The target was an HTH merR-type domain-containing protein, or possibly one domain of it, from a candidate division KSB1 bacterium. Its site comprised helical surfaces and the adjoining loops, and the binder was an antibody Fv.

Target sequence: MEKVYLTVNEASKKTSVSVHTLRYWEKVFDGILVPLRTKGNQRRYSPKDIEIIFSIKKLLKDDLYSTAGAKKILKKEK

Starting design: VH: EVKLEESGGGLVQPGGSMKLSCVASRFTEAFLEMNWVRQSPEKGLEWVAQISDEGNGVATHYAESVKGRFTISRDDSKSSVYLQMNNLRAEDTGIYYCTGLNYQNWGQGTLVTVSA VL: DIVMTQAAPSVPVTPGESVSISCRSSKSVVSSNGNDRLYWFLQRPGQSPQLLIYRASKRLSGVPDRFSGSGSGTAFTLRISRVEAEDVGVYYCMQDTQLPITFGAGTKLELK

Modelled complex:
């Protein structure tokens, strides 16, 4: 199985999180959601990054954590 | 702190159209899920429409009473959510609020009056 | 639709007293991850609703600890200890475990 890195549009589609929200989360969850950058400065999302995005969604929408609370939880995980 | 501001309300005749705007002071996680909620003496607080990050990037949902007549949309680059209201009826009269993720931020409301 | 019922339309109170406001849902408001998606709001005269309690019992940051929520499933209570004048207004419960989002009719807290 080849490892697939996703563009921001592909990540947005897979996670159902808008591109603007993904870019915002990169700033807010710095050090946690850190997608790879190509030489052309385009974002590439690994499978781990996709898992992180799903975790952020769950913490904020389902578990109703604040952004600060979600960051604290995610920093304790790997 | 995010501040939300609704605008676009006013007086309109039955069958008319109106577009409400909700502008946030900045883009935040509030936009993961935005709702329009209206308030009238007859029905109290009533959910109207939702736009959220789900499905193919953006999902919309409507109260049965407005389905087919109202359209919720957003423009993330302007930190704005909109409510297009068509074929307005007297029962659509009320104060319309926008509210962000988990209902932590509410605007001040904009009054919509549908009267002949 | 989940019907949210607040049986008391108003509750008179003297400042310093403690009061409880009840809310019942016609169906469970527990989401698939086990959380009660039950919210309490205060609406002061002329103002928009203000979130107080989420997940049935969690206070939003900045809400005084004299406000506490309890209950689960279909029966919920908001308790206000040592009521102050600024607590006057209408208290609403709401659920968002399923669409449509639905509110209770409100319970007005009035000074005697």

Residues were numbered sequentially along each chain; those marked VH or VL belong to the antibody, and all others to the target. The site spanned two stretches, Ser12 to Trp25 and Leu60 to Thr67. All structures and binding outcomes were computed, and none was measured.

## Mutant 1

VH Asn102, in CDR-H3, was changed to Gly. The asparagine had hydrogen-bonded to the Leu60 backbone and rested against Leu64. The mutant ranked lower than the starting design, which remained the working design. It could not be placed reliably on the target, perhaps because nothing made up for the lost side chain.

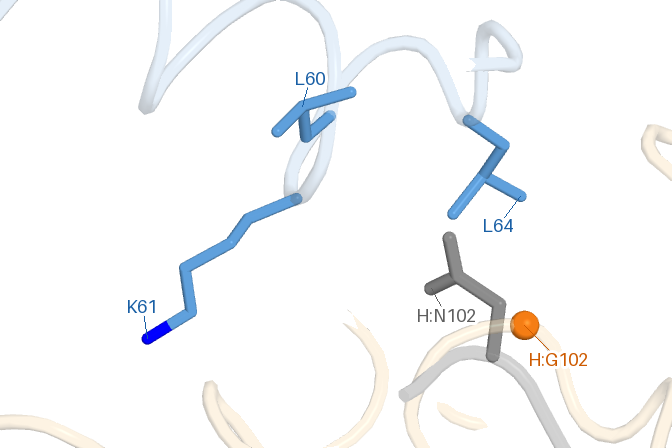
VH Asn102 to Gly near Leu60, Lys61 and Leu64, with the old side chain in gray, the new in orange and target residues in blue. Throughout, dashed lines are the polar contacts of just the one model drawn; the text goes by what most predictions agree on, which may be fewer bonds.

## Mutant 2

VH Leu32 to Ile (CDR-H1) was combined with VL Asn33 to Leu (CDR-L1). The leucine had lain against Trp25 and Lys61, while the asparagine had hydrogen-bonded to Asp63 and the Asp62 backbone. Predicted binding was reduced, and both mutations were dropped. With the binding geometry uncertain, either altered branching at VH 32 or lost polarity at VL 33 could have been responsible.

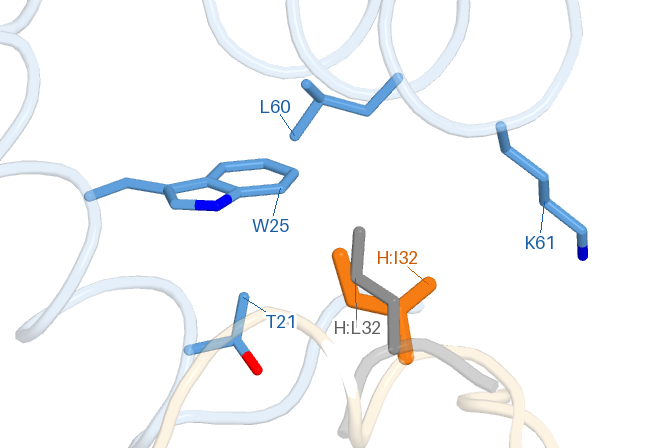
VH Leu32 to Ile near Thr21, Trp25, Leu60 and Lys61.

## Mutant 3

VH Glu54 to Ser (CDR-H2) was paired with VH Asn102 to Gly. The glutamate had formed a backbone-to-backbone hydrogen bond with Ser16, and the asparagine had contacted Leu60 and Leu64. This mutant ranked higher and became the working design.

VH Ser54 only grazed Ser12 and the Ser16 to Ser18 loop, and VH Gly102 only grazed Leu64. Elsewhere, VL Arg37 gained a salt bridge with Asp62, while VH Asp76 lost its hydrogen bond to Ser18. Because the glycine alone had ranked lower, the serine probably drove the gain, perhaps by fitting more easily beside the loop.

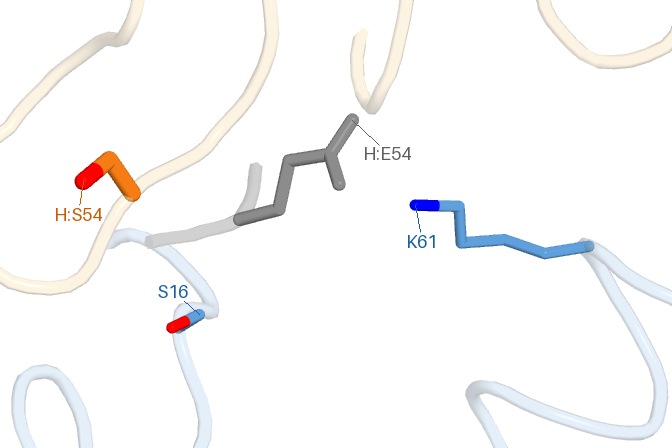
VH Glu54 to Ser near Ser16 and Lys61.

## Mutant 4

VH Asp53 to Glu altered a CDR-H2 residue that had touched Val17 and hydrogen-bonded to Thr21 and to both the backbone and side chain of Ser18. The modelled interaction became weaker, so the aspartate was retained. Glutamate still touched Ser18 but made none of these bonds. Its extra methylene probably pushed the carboxylate out of register.

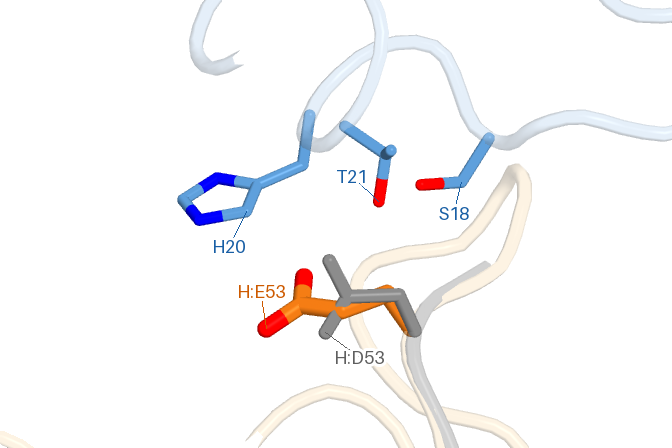
VH Asp53 to Glu near Ser18, His20 and Thr21, with the old binder superimposed on the new pose.

## Mutant 5

VL Arg55, in CDR-L2, was changed to Asp. In the working design, the arginine formed a salt bridge with Asp63. Predicted affinity was much lower, and the mutation was discarded. No dependable pose emerged, but a carboxylate here was likely repelled by Asp62 and Asp63.

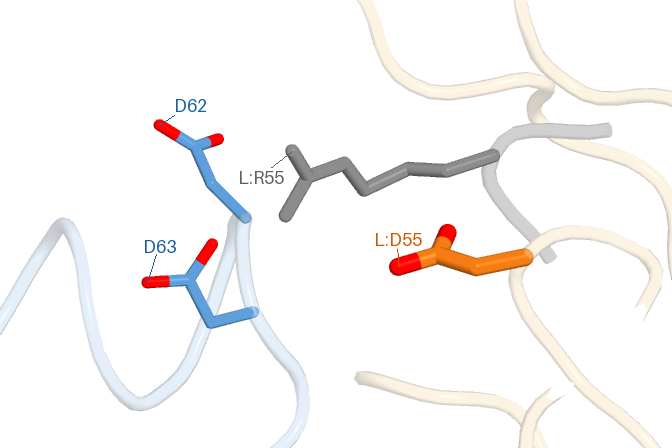
VL Arg55 to Asp near Asp62 and Asp63.

## Mutant 6

VH Thr28 to Asn (CDR-H1) accompanied VL Arg55 to Tyr. The threonine had brushed Tyr24, and the arginine had paired with Asp63. Predicted binding improved, and both mutations entered the working design.

VL Tyr55 hydrogen-bonded to the Asp62 backbone and lay against Leu64, a plausible match for a ring bearing a hydroxyl. VH Asn28 remained peripheral, although neighbouring VH Phe27 gained a backbone hydrogen bond to Tyr24, and VH Glu29 reached Ser66. The two contributions could not be separated.

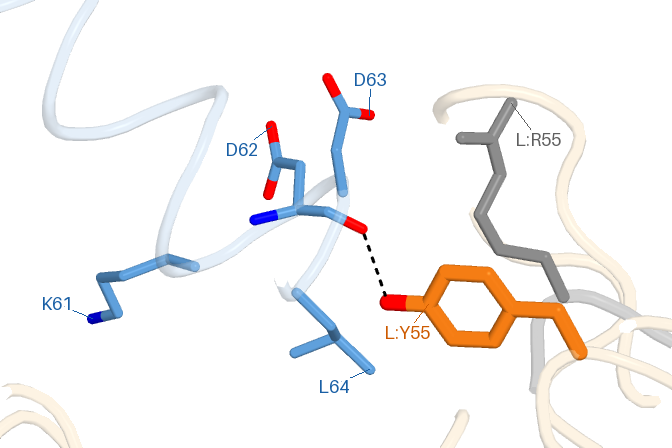
VL Arg55 to Tyr near Lys61, Asp62, Asp63 and Leu64.

## Mutant 7

VH Asn28, which had only marginal contact with Tyr24, was changed to Ile. The mutant ranked lower and was set aside. Isoleucine was equally peripheral, but VH Glu29 lost contact with Ser66, and the VH Gly55 backbone lost a hydrogen bond to Ser12. An indirect effect on loop shape was possible; the residue's own contacts offered no explanation.

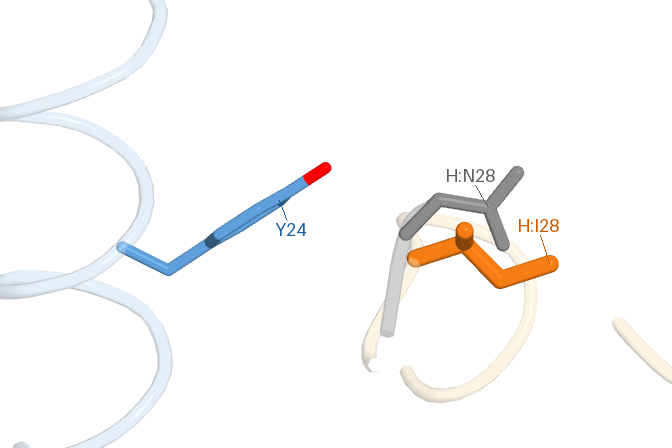
VH Asn28 to Ile near Tyr24.

## Mutant 8

VH Asn28 to Thr was combined with VL Asn33 to Asp. The asparagines had lightly touched Tyr24 and Asp62, respectively. The modelled interaction became much weaker, and neither mutation was kept. Both replacements made similarly faint contacts, while the VH Phe27 bond to Tyr24 and the VH Glu29 contact with Ser66 disappeared. Repulsion between VL Asp33 and Asp62 may have contributed, as may the return to threonine.

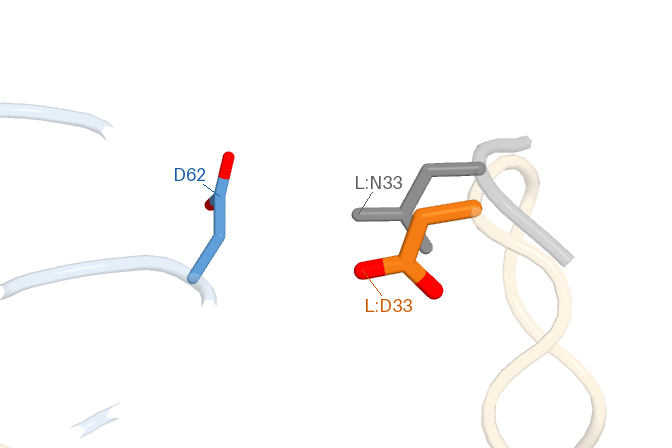
VL Asn33 to Asp near Asp62.

## Mutant 9

VH Ser54 to Thr was paired with VL Tyr55 to Trp. The serine had shared a backbone hydrogen bond with Ser18, and the tyrosine had engaged Leu64 and the Asp62 backbone. Predicted binding fell sharply, leaving the working design unchanged. The complex could not be modelled with confidence. Both replacements added bulk, and tryptophan lacked the hydroxyl, but neither could be singled out.

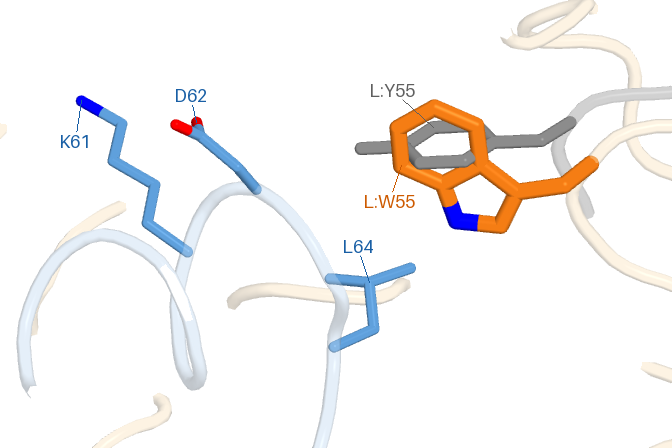
VL Tyr55 to Trp near Lys61, Asp62 and Leu64.

## Mutant 10

VH Ser52, a CDR-H2 residue with no consistent target contact, was changed to Glu. Predicted affinity was higher, and this became the working design.

The glutamate formed a salt bridge with Lys61. Further along the loop, VH Ser54 and the VH Gly55 backbone gained hydrogen bonds to Ser16, and VH Asn56 gained one to the Lys13 backbone. The new charge pair probably helped seat CDR-H2, outweighing lost contacts with Ser12 and Ser66.

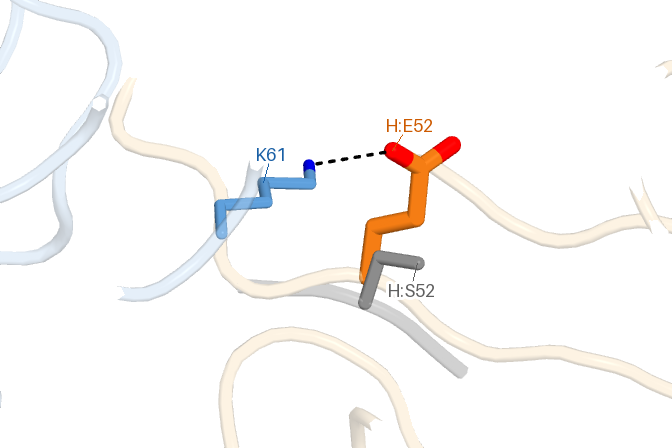
VH Ser52 to Glu near Lys61.

## Mutant 11

VH Phe27 to Glu replaced a CDR-H1 ring that had rested against His20 and Tyr24. The mutant ranked far lower, so phenylalanine stayed. Glutamate hydrogen-bonded to His20 and still touched Tyr24, while VH Ser54 lost its bond to Ser16. A polar contact was apparently a poor substitute for aromatic packing on this helix.

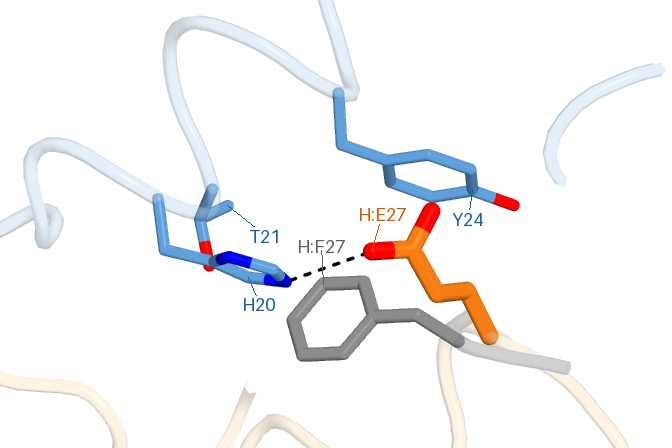
VH Phe27 to Glu near His20, Thr21 and Tyr24.

## Mutant 12

VH Ser54, by then hydrogen-bonded to Ser16, was changed to Gly. Predicted binding was reduced, and the serine was kept. Glycine merely skimmed Ser16, Val17 and Ser18, and the backbone bond between VH Gly55 and Ser16 was also lost. Small size was evidently not enough; serine probably helped by supplying a hydroxyl and restraining the loop.

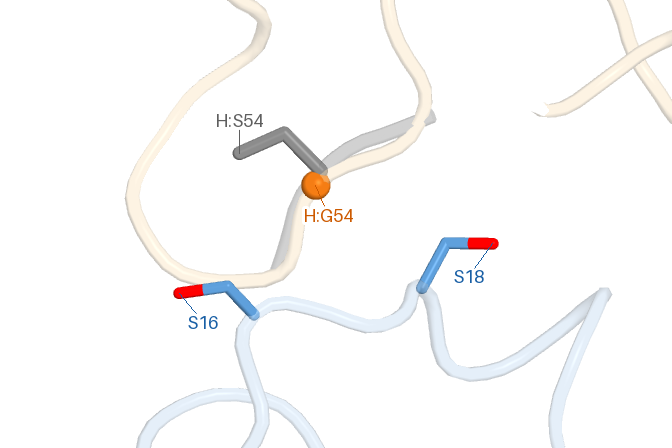
VH Ser54 to Gly near Ser16 and Ser18.

## Mutant 13

VH Asn28 to Gly was combined with VH Asp53 to Phe. The asparagine had grazed Tyr24, whereas the aspartate had hydrogen-bonded to Ser18 and Thr21. Predicted affinity was far lower, and the pair was rejected. No reliable pose was obtained. Phenylalanine could not have supplied the aspartate's side-chain bonds, although a loosened CDR-H1 may also have mattered.

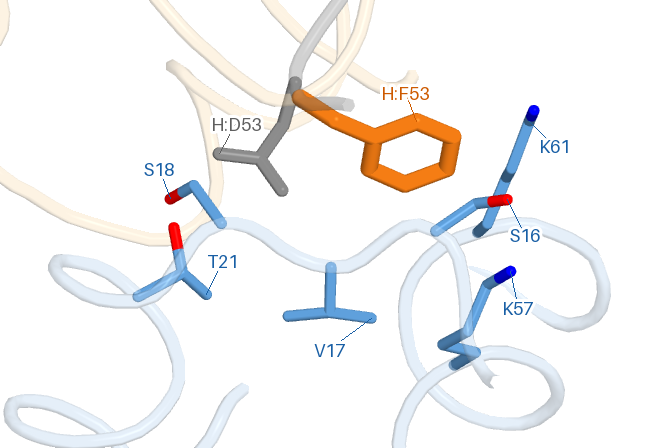
VH Asp53 to Phe near Ser16, Val17, Ser18, Thr21 and Lys61.

## Mutant 14

VH Gly102 to Lys was paired with VL Tyr39 to Trp (CDR-L1). Both original residues had made only slight contact with Leu64. The modelled interaction weakened greatly, and neither mutation was adopted.

Both replacements lay against Leu64, and the lysine hydrogen-bonded to the Leu64 and Tyr65 backbones. However, VH Leu101 lost contact with Leu64, and VH Ser54 lost its bond to Ser16. The larger side chains may together have crowded out more useful interactions.

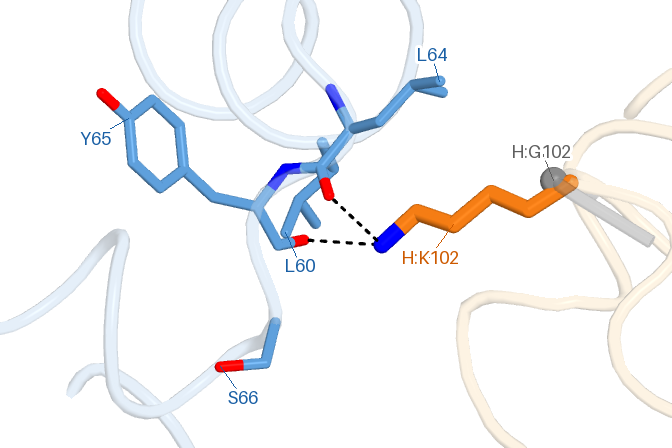
VH Gly102 to Lys near Leu60, Leu64, Tyr65 and Ser66.

## Mutant 15

VH Leu32 to Thr accompanied VL Tyr55 to Arg. The leucine had nestled against Trp25 and Leu60, and the tyrosine had contacted Leu64 and the Asp62 backbone. This mutant ranked much lower and was not carried forward. Its placement was uncertain, and weaker hydrophobic packing at either position could have accounted for the decline.

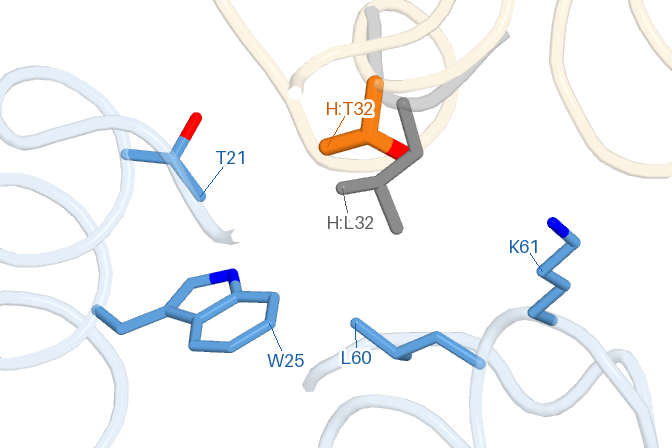
VH Leu32 to Thr near Thr21, Trp25, Leu60 and Lys61.

## Final design and target preferences

Mutant 10 was the best design, ranking far above the start with a confidently predicted interface. It carried VH Thr28 to Asn, VH Ser52 to Glu, VH Glu54 to Ser, VH Asn102 to Gly and VL Arg55 to Tyr.

Final design: VH: EVKLEESGGGLVQPGGSMKLSCVASRFNEAFLEMNWVRQSPEKGLEWVAQIEDSGNGVATHYAESVKGRFTISRDDSKSSVYLQMNNLRAEDTGIYYCTGLGYQNWGQGTLVTVSA VL: DIVMTQAAPSVPVTPGESVSISCRSSKSVVSSNGNDRLYWFLQRPGQSPQLLIYYASKRLSGVPDRFSGSGSGTAFTLRISRVEAEDVGVYYCMQDTQLPITFGAGTKLELK

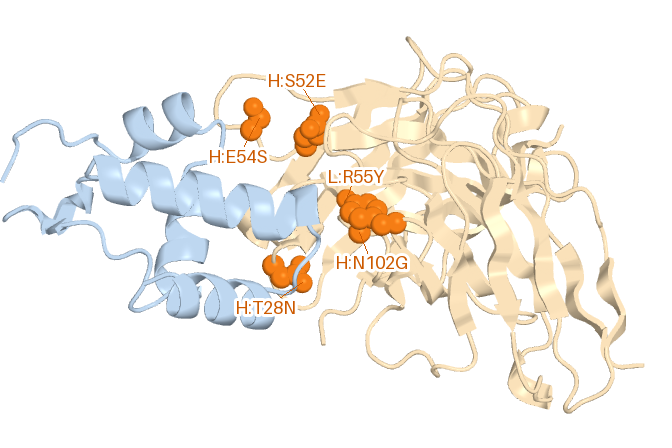
The final complex, with the target in pale blue, the binder in pale orange and side chains differing from the start as orange spheres.

The predictions favored a precisely sized polar CDR-H2: VH Glu52 opposite Lys61, the short VH Asp53 at Ser18 and Thr21, and the small hydroxyl-bearing VH Ser54 at Ser16. They also favored an aromatic VH Phe27 against His20 and Tyr24. In the best model, hydrophobic VH Leu32 met Trp25 and Leu60, while VH Leu101, VL Tyr54 and VL Tyr55 surrounded Leu64, the last also bonding to the Asp62 backbone. Asparagine was preferred to isoleucine at VH 28, for unclear reasons.

The predictions argued against an acid at VH 27 or VL 55, a longer side chain at VH 53 and glycine at VH 54. Paired mutations suggested, less firmly, avoiding β-branched residues at VH 32, an acid at VL 33 and further bulk around Leu64.